Target, a bacterial methyltransferase: MVHRKNLPKTASVAQDEGKGRLNAPSAERNMPAILSLVKRFAPHRGWALEIASGTGQHIVSLAAAVPELIWQPSDVDPSRLKSIKIWINEKKRDNVEPPILLDATETGWSKVNNQYDLIFVSNLLHLVSREEAEILITEISRALAPDGMAILYGPFKRQGELSSQGDIDFHQSIIEADPALGYKNDADILGLFAQRGLMHKQTENMPANNLSFVFQKN

Starting design, an 87-residue minibinder: MATIEEIAEAFVEPAIELIEELGYGEYGLDDPESLEEAADIFEEYLEEEYGDEEIEELEEFEELSEEDRRRILRRALMRAQLELERR

Backbone model:
Amino acid sequence: MVHRKNLPKTASVAQDEGKGRLNAPSAERNMPAILSLVKRFAPHRGWALEIASGTGQHIVSLAAAVPELIWQPSDVDPSRLKSIKIWINEKKRDNVEPPILLDATETGWSKVNNQYDLIFVSNLLHLVSREEAEILITEISRALAPDGMAILYGPFKRQGELSSQGDIDFHQSIIEADPALGYKNDADILGLFAQRGLMHKQTENMPANNLSFVFQKN
Amino acid sequence: MATIEEIAEAFVEPAIELIEELGYGEYGLDDPESLEEAADIFEEYLEEEYGDEEIEELEEFEELSEEDRRRILRRALMRAQLELERR
């Protein structure tokens, strides 16, 4: 028996564009909302960290949209760092630093990676444990420069509730795979940042039932 | 008759194969729509790569309601993607 492991034609278009540059349809879908959000709150100068940059699609667009900042992409996965580098090079972004290998849920990274005027993270919090989320938020709070902004974007519960059947199914799939993970509640995010002394600036409803949060360190 | 959970477990290794071929890493983990897109790709993969084989779980899967088939695909993909992250 010959077991062929050929990808469907649609699969190859959806993921690998041929030289290690990865393309995620979710990043294409949420790009306009993310760009609008970040442009409203980004400082006029300084350094920005993107946590969990993924494919690199957001960082190159953010850097074009907010050219006054120097952008630092990061991810925990070396294959993602390769994709990020390719995106930067192909888009000719000169205000984007080479990506760094960073596990943002590991205690202590802010000791080396700090003094950011903006820290941005999208689509991560449902994929970490409660304990990892606390570490992440603690390290973000420490890594921000004075007056620095933290912006979070992604799927969250609202007042303990999941907003749609799609969110229910997605959350259920996550917790069935690992019961320590799953959607975090909006109030819990607010509380974690407040405990670290950051001022809540905004919570905003985003397309596709996502939320954004904006906090400022003072 | 296998349960949804038993069929999904049988599909985890095929899901890992798909994800490794695609380089998907965390592809279907961003949001609900991403997981549904991955499930569409996975269902096609199962038919193309395993459709000519006499696999009991695939035969039982094909007899389920659309709702149950989608649940199986999502569960297997989520399990596979999270397992790959831990390796």
């Amino acid at each position: 028996m010959v077991h062929r492991k050929n990808l469907p034609k649609t699969a190859s278009v959806a993921q690998d564009e041929g030289k290690g540059r990865l393309n995620a349809p979710s990043a294409e879908r949420n790009m306009p909302a993310i760009l609008s959000l970040v442009k409203r709150f980004a400082p006029h100068r300084g350094w920005a960290l993107e946590i969990a940059s993924g494919t690199g699609q957001h960082i190159v667009s953010l850097a074009a949209a907010v050219p006054e900042l120097i952008w630092q992409p990061s991810d925990v996965d070396p294959s993602r760092l390769k994709s990020i580098k390719i995106w930067i090079n192909e888009k000719k972004r000169d205000n984007v630093e080479p990506p760094i290998l960073l596990d943002a849920t590991e205690t202590g990274w802010s000791k080396v990676n700090n003094q950011y005027d903006l820290i941005f993270v999208s689509n991560l919090l449902h994929l970490v444990s409660r304990e990892e989320a606390e570490i992440l938020i603690t390290e973000i709070s420490r890594a921000l420069a004075p007056d620095g902004m933290a912006i979070l974007y992604g799927p969250f519960k609202r007042q303990g509730e999941l907003s749609s059947q799609g969110d229910i199914d997605f959350h259920q799939s996550i917790i069935e795979a690992d019961p320590a993970l799953g959607y975090k509640n909006d109030a819990d995010i607010l509380g974690l940042f407040a405990q670290r002394g950051l001022m809540h600036k905004q919570t905003e409803n985003m397309p596709a039932n996502n939320l954004s949060f904006v906090f400022q360190k003072n | 008759m296998a349960t949804i959970e038993e069929i999904a477990e049988a599909f985890v290794e095929p899901a890992i194969e798909l994800i490794e071929e695609l380089g998907y890493g965390e592809y279907g983990l961003d949001d609900p729509e991403s997981l549904e897109e991955a499930a569409d790709i996975f269902e096609e993969y199962l038919e193309e790569e395993y459709g000519d084989e006499e696999i009991e779980e695939l035969e039982e899967f094909e007899e389920l309601s659309e709702e149950d088939r989608r649940r199986i695909l999502r569960r297997a993909l989520m399990r596979a993607q999270l397992e790959l992250e831990r390796r």

The site ran from the target's N-terminal segment (K5 to Q15), past S26, R29 and the loop bearing N123 and H126, to the helix spanning G166 to A177. The binder faced it with helices 1, 2 and 4 and the loop after helix 1. All structures and effects described here came from a prediction model, and binding was never measured. Each mutant was built on and compared with the reference, the best design up to that point.

The first mutant combined E21L, in helix 1 against target L7, with G28I, at a loop glycine that grazed target F170. It was predicted to strengthen binding and became the reference. L21 touched target K5 as well as L7, while I28 stayed marginal to F170. Leucine may suit these side chains' nonpolar parts, but neither swap was tested alone.

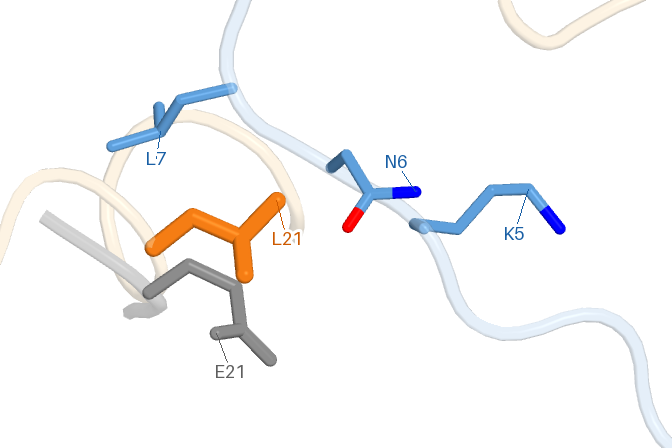
E21L beside target K5, N6 and L7, with the old side chain gray, the new one orange and target residues blue. Here and below, any dashes link polar atoms that lie close in one sampled model; a bond that most other predictions lack is treated as absent in the text.

S34E replaced a helix 2 serine that hydrogen-bonded to target R29. Predicted binding weakened sharply, and the swap was dropped. E34 formed a salt bridge with R29, touched target P25 and S26, and hydrogen-bonded to the S26 backbone. These apparently favorable contacts did not explain the loss.

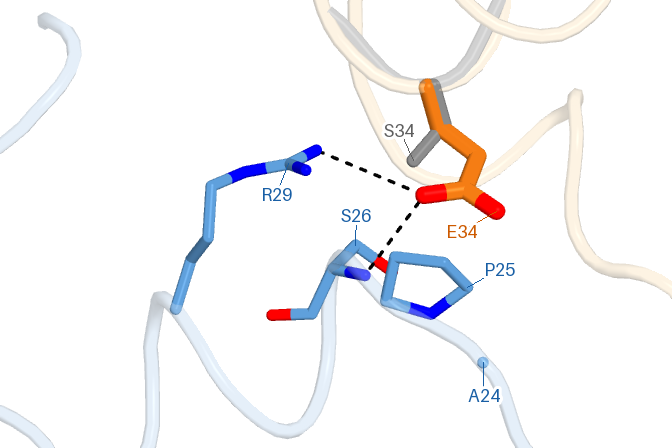
S34E with target A24, P25, S26 and R29.

D30I altered a loop aspartate that hydrogen-bonded to target S26 and lay against N123. The mutant was expected to be a stronger binder and took over as the reference. I30 touched both residues, and its backbone hydrogen-bonded to target H126. Isoleucine may fill this spot without the cost of partly burying a charge.

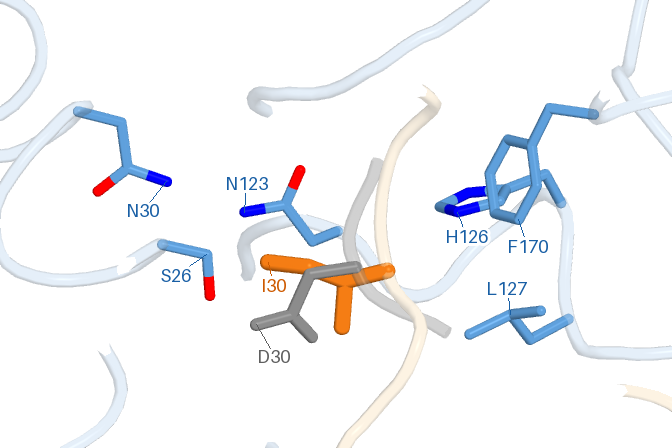
D30I among target S26, N30, N123, H126, L127 and F170.

I30Y changed that isoleucine, together with E44A at a helix 2 glutamate that touched target P8 and hydrogen-bonded to T10. A much weaker binder was predicted, and neither swap was kept. Y30 retained N123 but lost S26 and the H126 bond, while A44 lost T10. An oversized ring, the missing hydrogen bond to T10, or both could have been responsible.

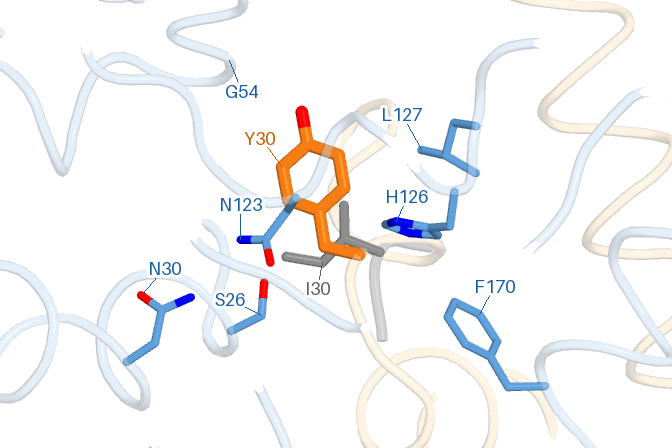
I30Y among target S26, N30, G54, N123, H126, L127 and F170.

L35I and E49R changed helix 2 residues resting on target F170 and K5, respectively. Predicted binding was essentially unchanged, so the reference stood. I35 still met F170, and R49 brought a positive charge close to K5. The binder shifted on the target, perhaps accommodating the repulsion.

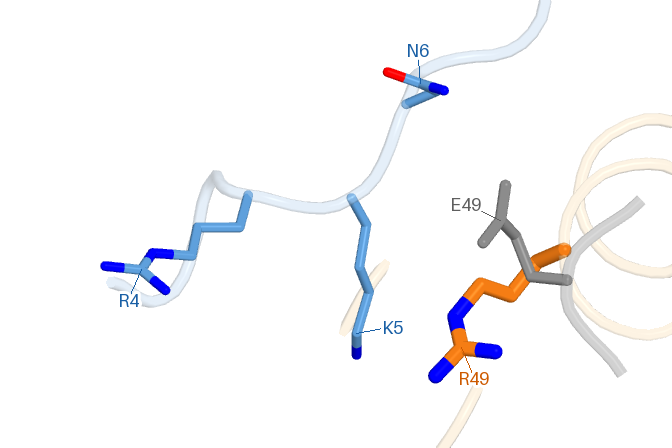
E49R near target R4, K5 and N6.

M78F replaced a helix 4 methionine lying across target F170, S173 and I174. It was predicted to weaken binding and was set aside. F78 kept those contacts and added target L127 and A177, so a rigid ring may simply fit less comfortably than flexible methionine.

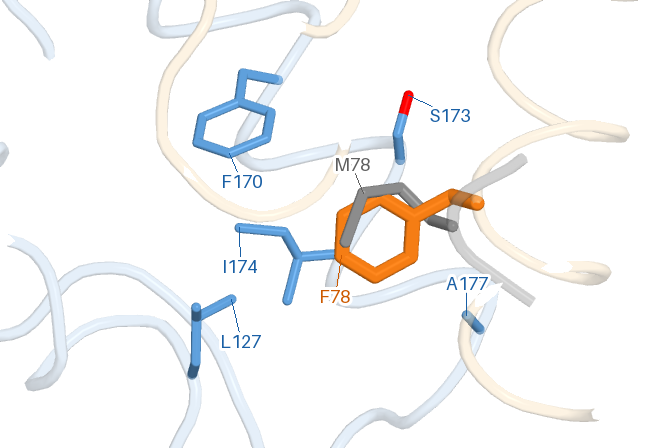
M78F against target L127, F170, S173, I174 and A177.

S34E was then tried on the current reference, where the serine only brushed target S26 and R29. The mutant was expected to be a far weaker binder and was discarded. E34 touched S26 and hydrogen-bonded to its backbone, this time without the salt bridge. The two results suggested that a long, charged side chain is costly here, although the contacts did not show why.

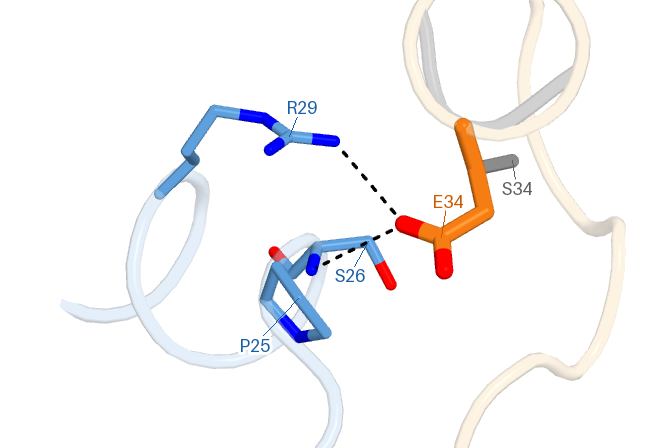
S34E with target P25, S26 and R29.

P32I swapped the proline at the start of helix 2, which sat on target G166, D167 and F170. Predicted binding fell steeply, and proline was retained. I32 touched target D169 in place of D167. Proline's compact ring probably both fits this surface and holds the start of the helix in shape.

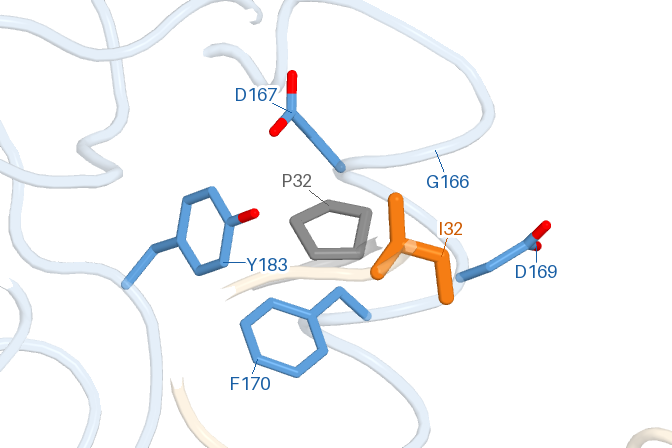
P32I beside target G166, D167, D169, F170 and Y183.

L35F enlarged the helix 2 leucine in contact with target F170. This was predicted to weaken binding greatly and was not adopted. F35 reached target S173 as well as F170, and its bulk may have disturbed the fit against that helix.

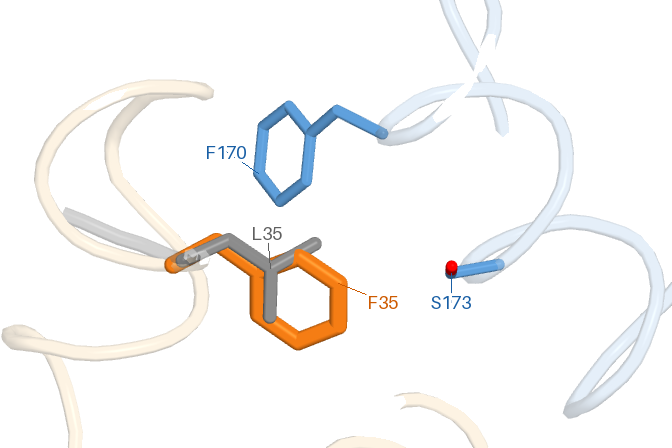
L35F against target F170 and S173.

The next mutant combined L21E, E26R and I30D. L21 had touched target K5 and L7, the loop residue E26 target N23, and I30 target S26, N123 and H126. No appreciable change in binding was predicted, and the reference remained. E21 lost K5, R26 made only glancing contacts, and D30 hydrogen-bonded to S26 and N123 while keeping the backbone bond to H126. Those polar bonds or R26 may have offset any losses, so nonpolar residues at 21 and 30 did not appear indispensable.

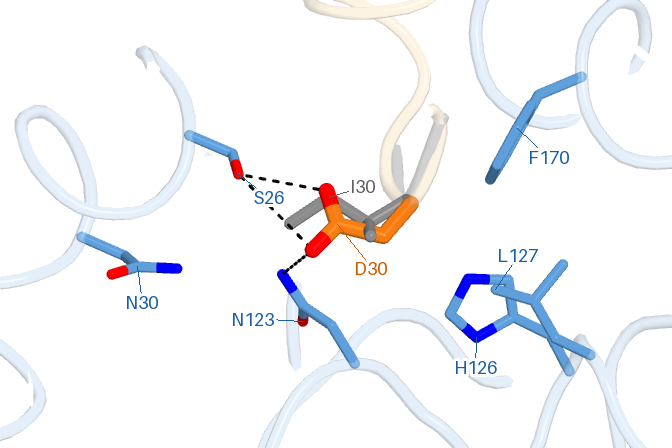
I30D among target S26, N30, N123, H126, L127 and F170.

Y50E replaced a loop tyrosine leaning on target K5. The mutant was expected to be a weaker binder and was rejected. Despite its complementary charge, E50 found no lasting partner, and the salt bridge from binder R86 to target D178 disappeared. The ring probably offered the lysine a useful surface.

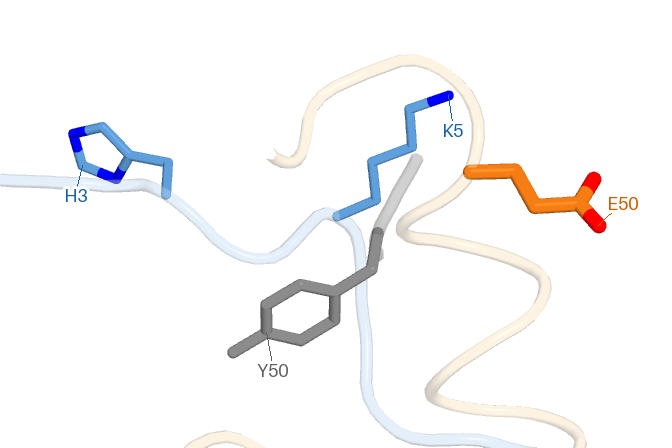
Y50E near target H3 and K5.

P32N and L35V changed the helix 2 proline on target G166, D167 and F170 and the leucine on F170. Together they were predicted to weaken binding severely, and both were dropped. N32 lost D167, V35 still touched F170, and binder R74 lost its salt bridge to target D169. This was consistent with a need for proline, although the shorter valine could also have contributed.

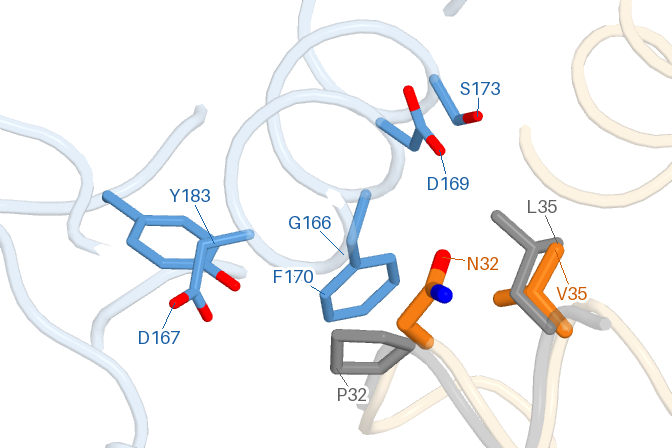
P32N and L35V with target G166, D167, D169, F170, S173 and Y183.

E26V altered the loop glutamate next to target N23. Weaker binding was predicted, so E26 stayed. V26 made no persistent contact, and binder Y50 lost target K5. A long, polar side chain may suit this position better than a short, branched one.

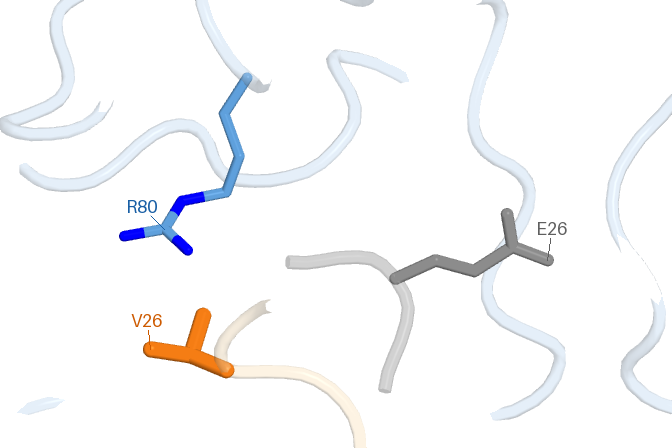
E26V and target R80, with the old binder laid onto the new pose.

L21Y, Y50R and E54K changed residues facing the target's N-terminus: L21 touched K5 and L7, Y50 touched K5, and the loop residue E54 hydrogen-bonded to H3. The combination was expected to be a weaker binder and was not kept. Y21 held only L7, R50 grazed H3, K54 lost contact, and binder E44 lost its bond to target T10. Added positive charge may have been unwelcome near this basic segment, but the swaps were not separated.

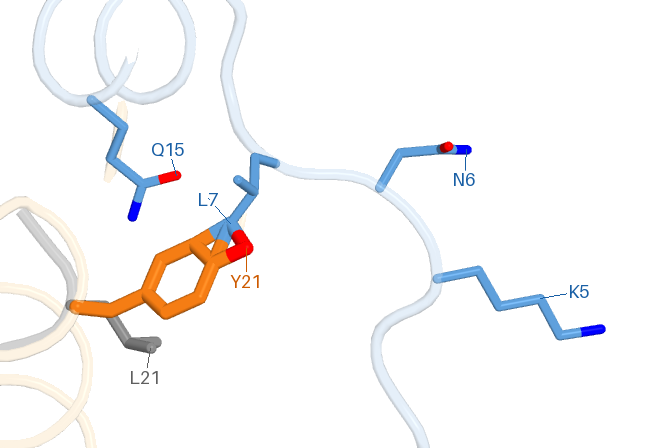
L21Y beside target K5, N6, L7 and Q15.

Y27F and L29I, in the loop, were combined with R75I in helix 4. Y27 had no stable contact, L29 skimmed target L127 and F170, and R75 lay against target E176. The swaps were predicted to strengthen binding and gave a new reference. F27 grazed target T55, while I29 and I75 kept their predecessors' partners. Binder Y24 gained a hydrogen bond to target D77 and contact with S79, and I28 reached target G54. A resettled loop may explain the gain, though no single swap could be credited.

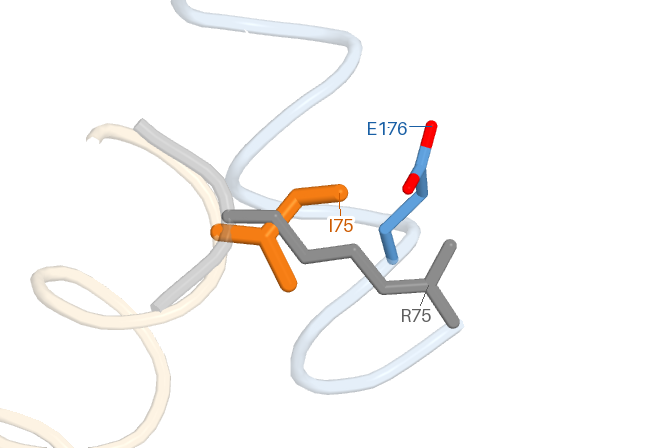
R75I beside target E176.

L21I, F27Q and R74K replaced the leucine on target K5 and L7, the phenylalanine near target T55, and the helix 4 arginine paired with target D169. Binding was predicted to weaken, leaving the reference in place. I21 lost K5, Q27 only brushed target R80 and L127, and K74 kept the salt bridge with less close contact. Binder Y24 lost target D77 and S79, which may have undone the loop's improved fit.

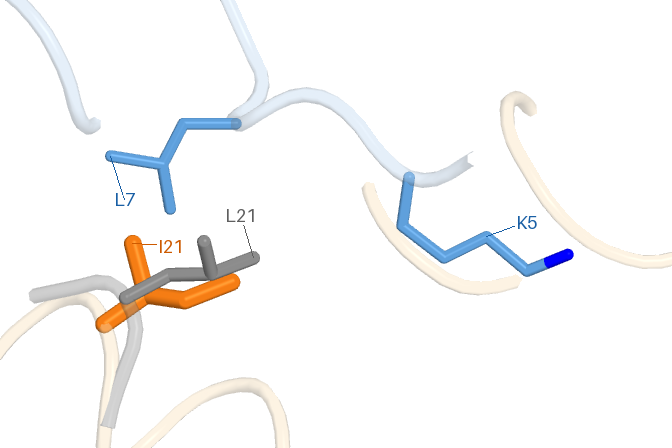
L21I beside target K5 and L7.

The best design carried E21L, Y27F, G28I, L29I, D30I and R75I. Its interface was modelled with confidence, and it was expected to be a much stronger binder than the starting design.

Final sequence: MATIEEIAEAFVEPAIELIELLGYGEFIIIDPESLEEAADIFEEYLEEEYGDEEIEELEEFEELSEEDRRRILRIALMRAQLELERR

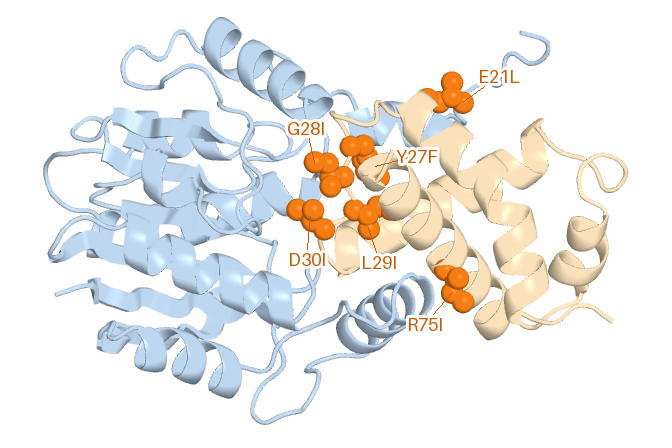
The final complex, with the target pale blue, the binder pale orange and side chains differing from the start as orange spheres.

Overall, the predictions favored a close, moderately sized nonpolar fit around target F170: proline at binder position 32, leucine or possibly isoleucine at 35, and methionine at 78. Charged pairs flanked this patch, joining binder R71, R74 and R86 to target E176, D169 and D178. The favored loop was largely nonpolar from 27 to 30, with Y24 reaching target D77, E26 retained and the backbone at 30 bonded to target H126. At the target's N-terminus, the preferred binder residues were Y50 against K5 and, less certainly, L21 against L7 and E44 bonded to T10. The predictions argued against phenylalanine at 35 or 78, glutamate at 34 or 50, valine at 26 and replacement of P32, even where a swap added contacts.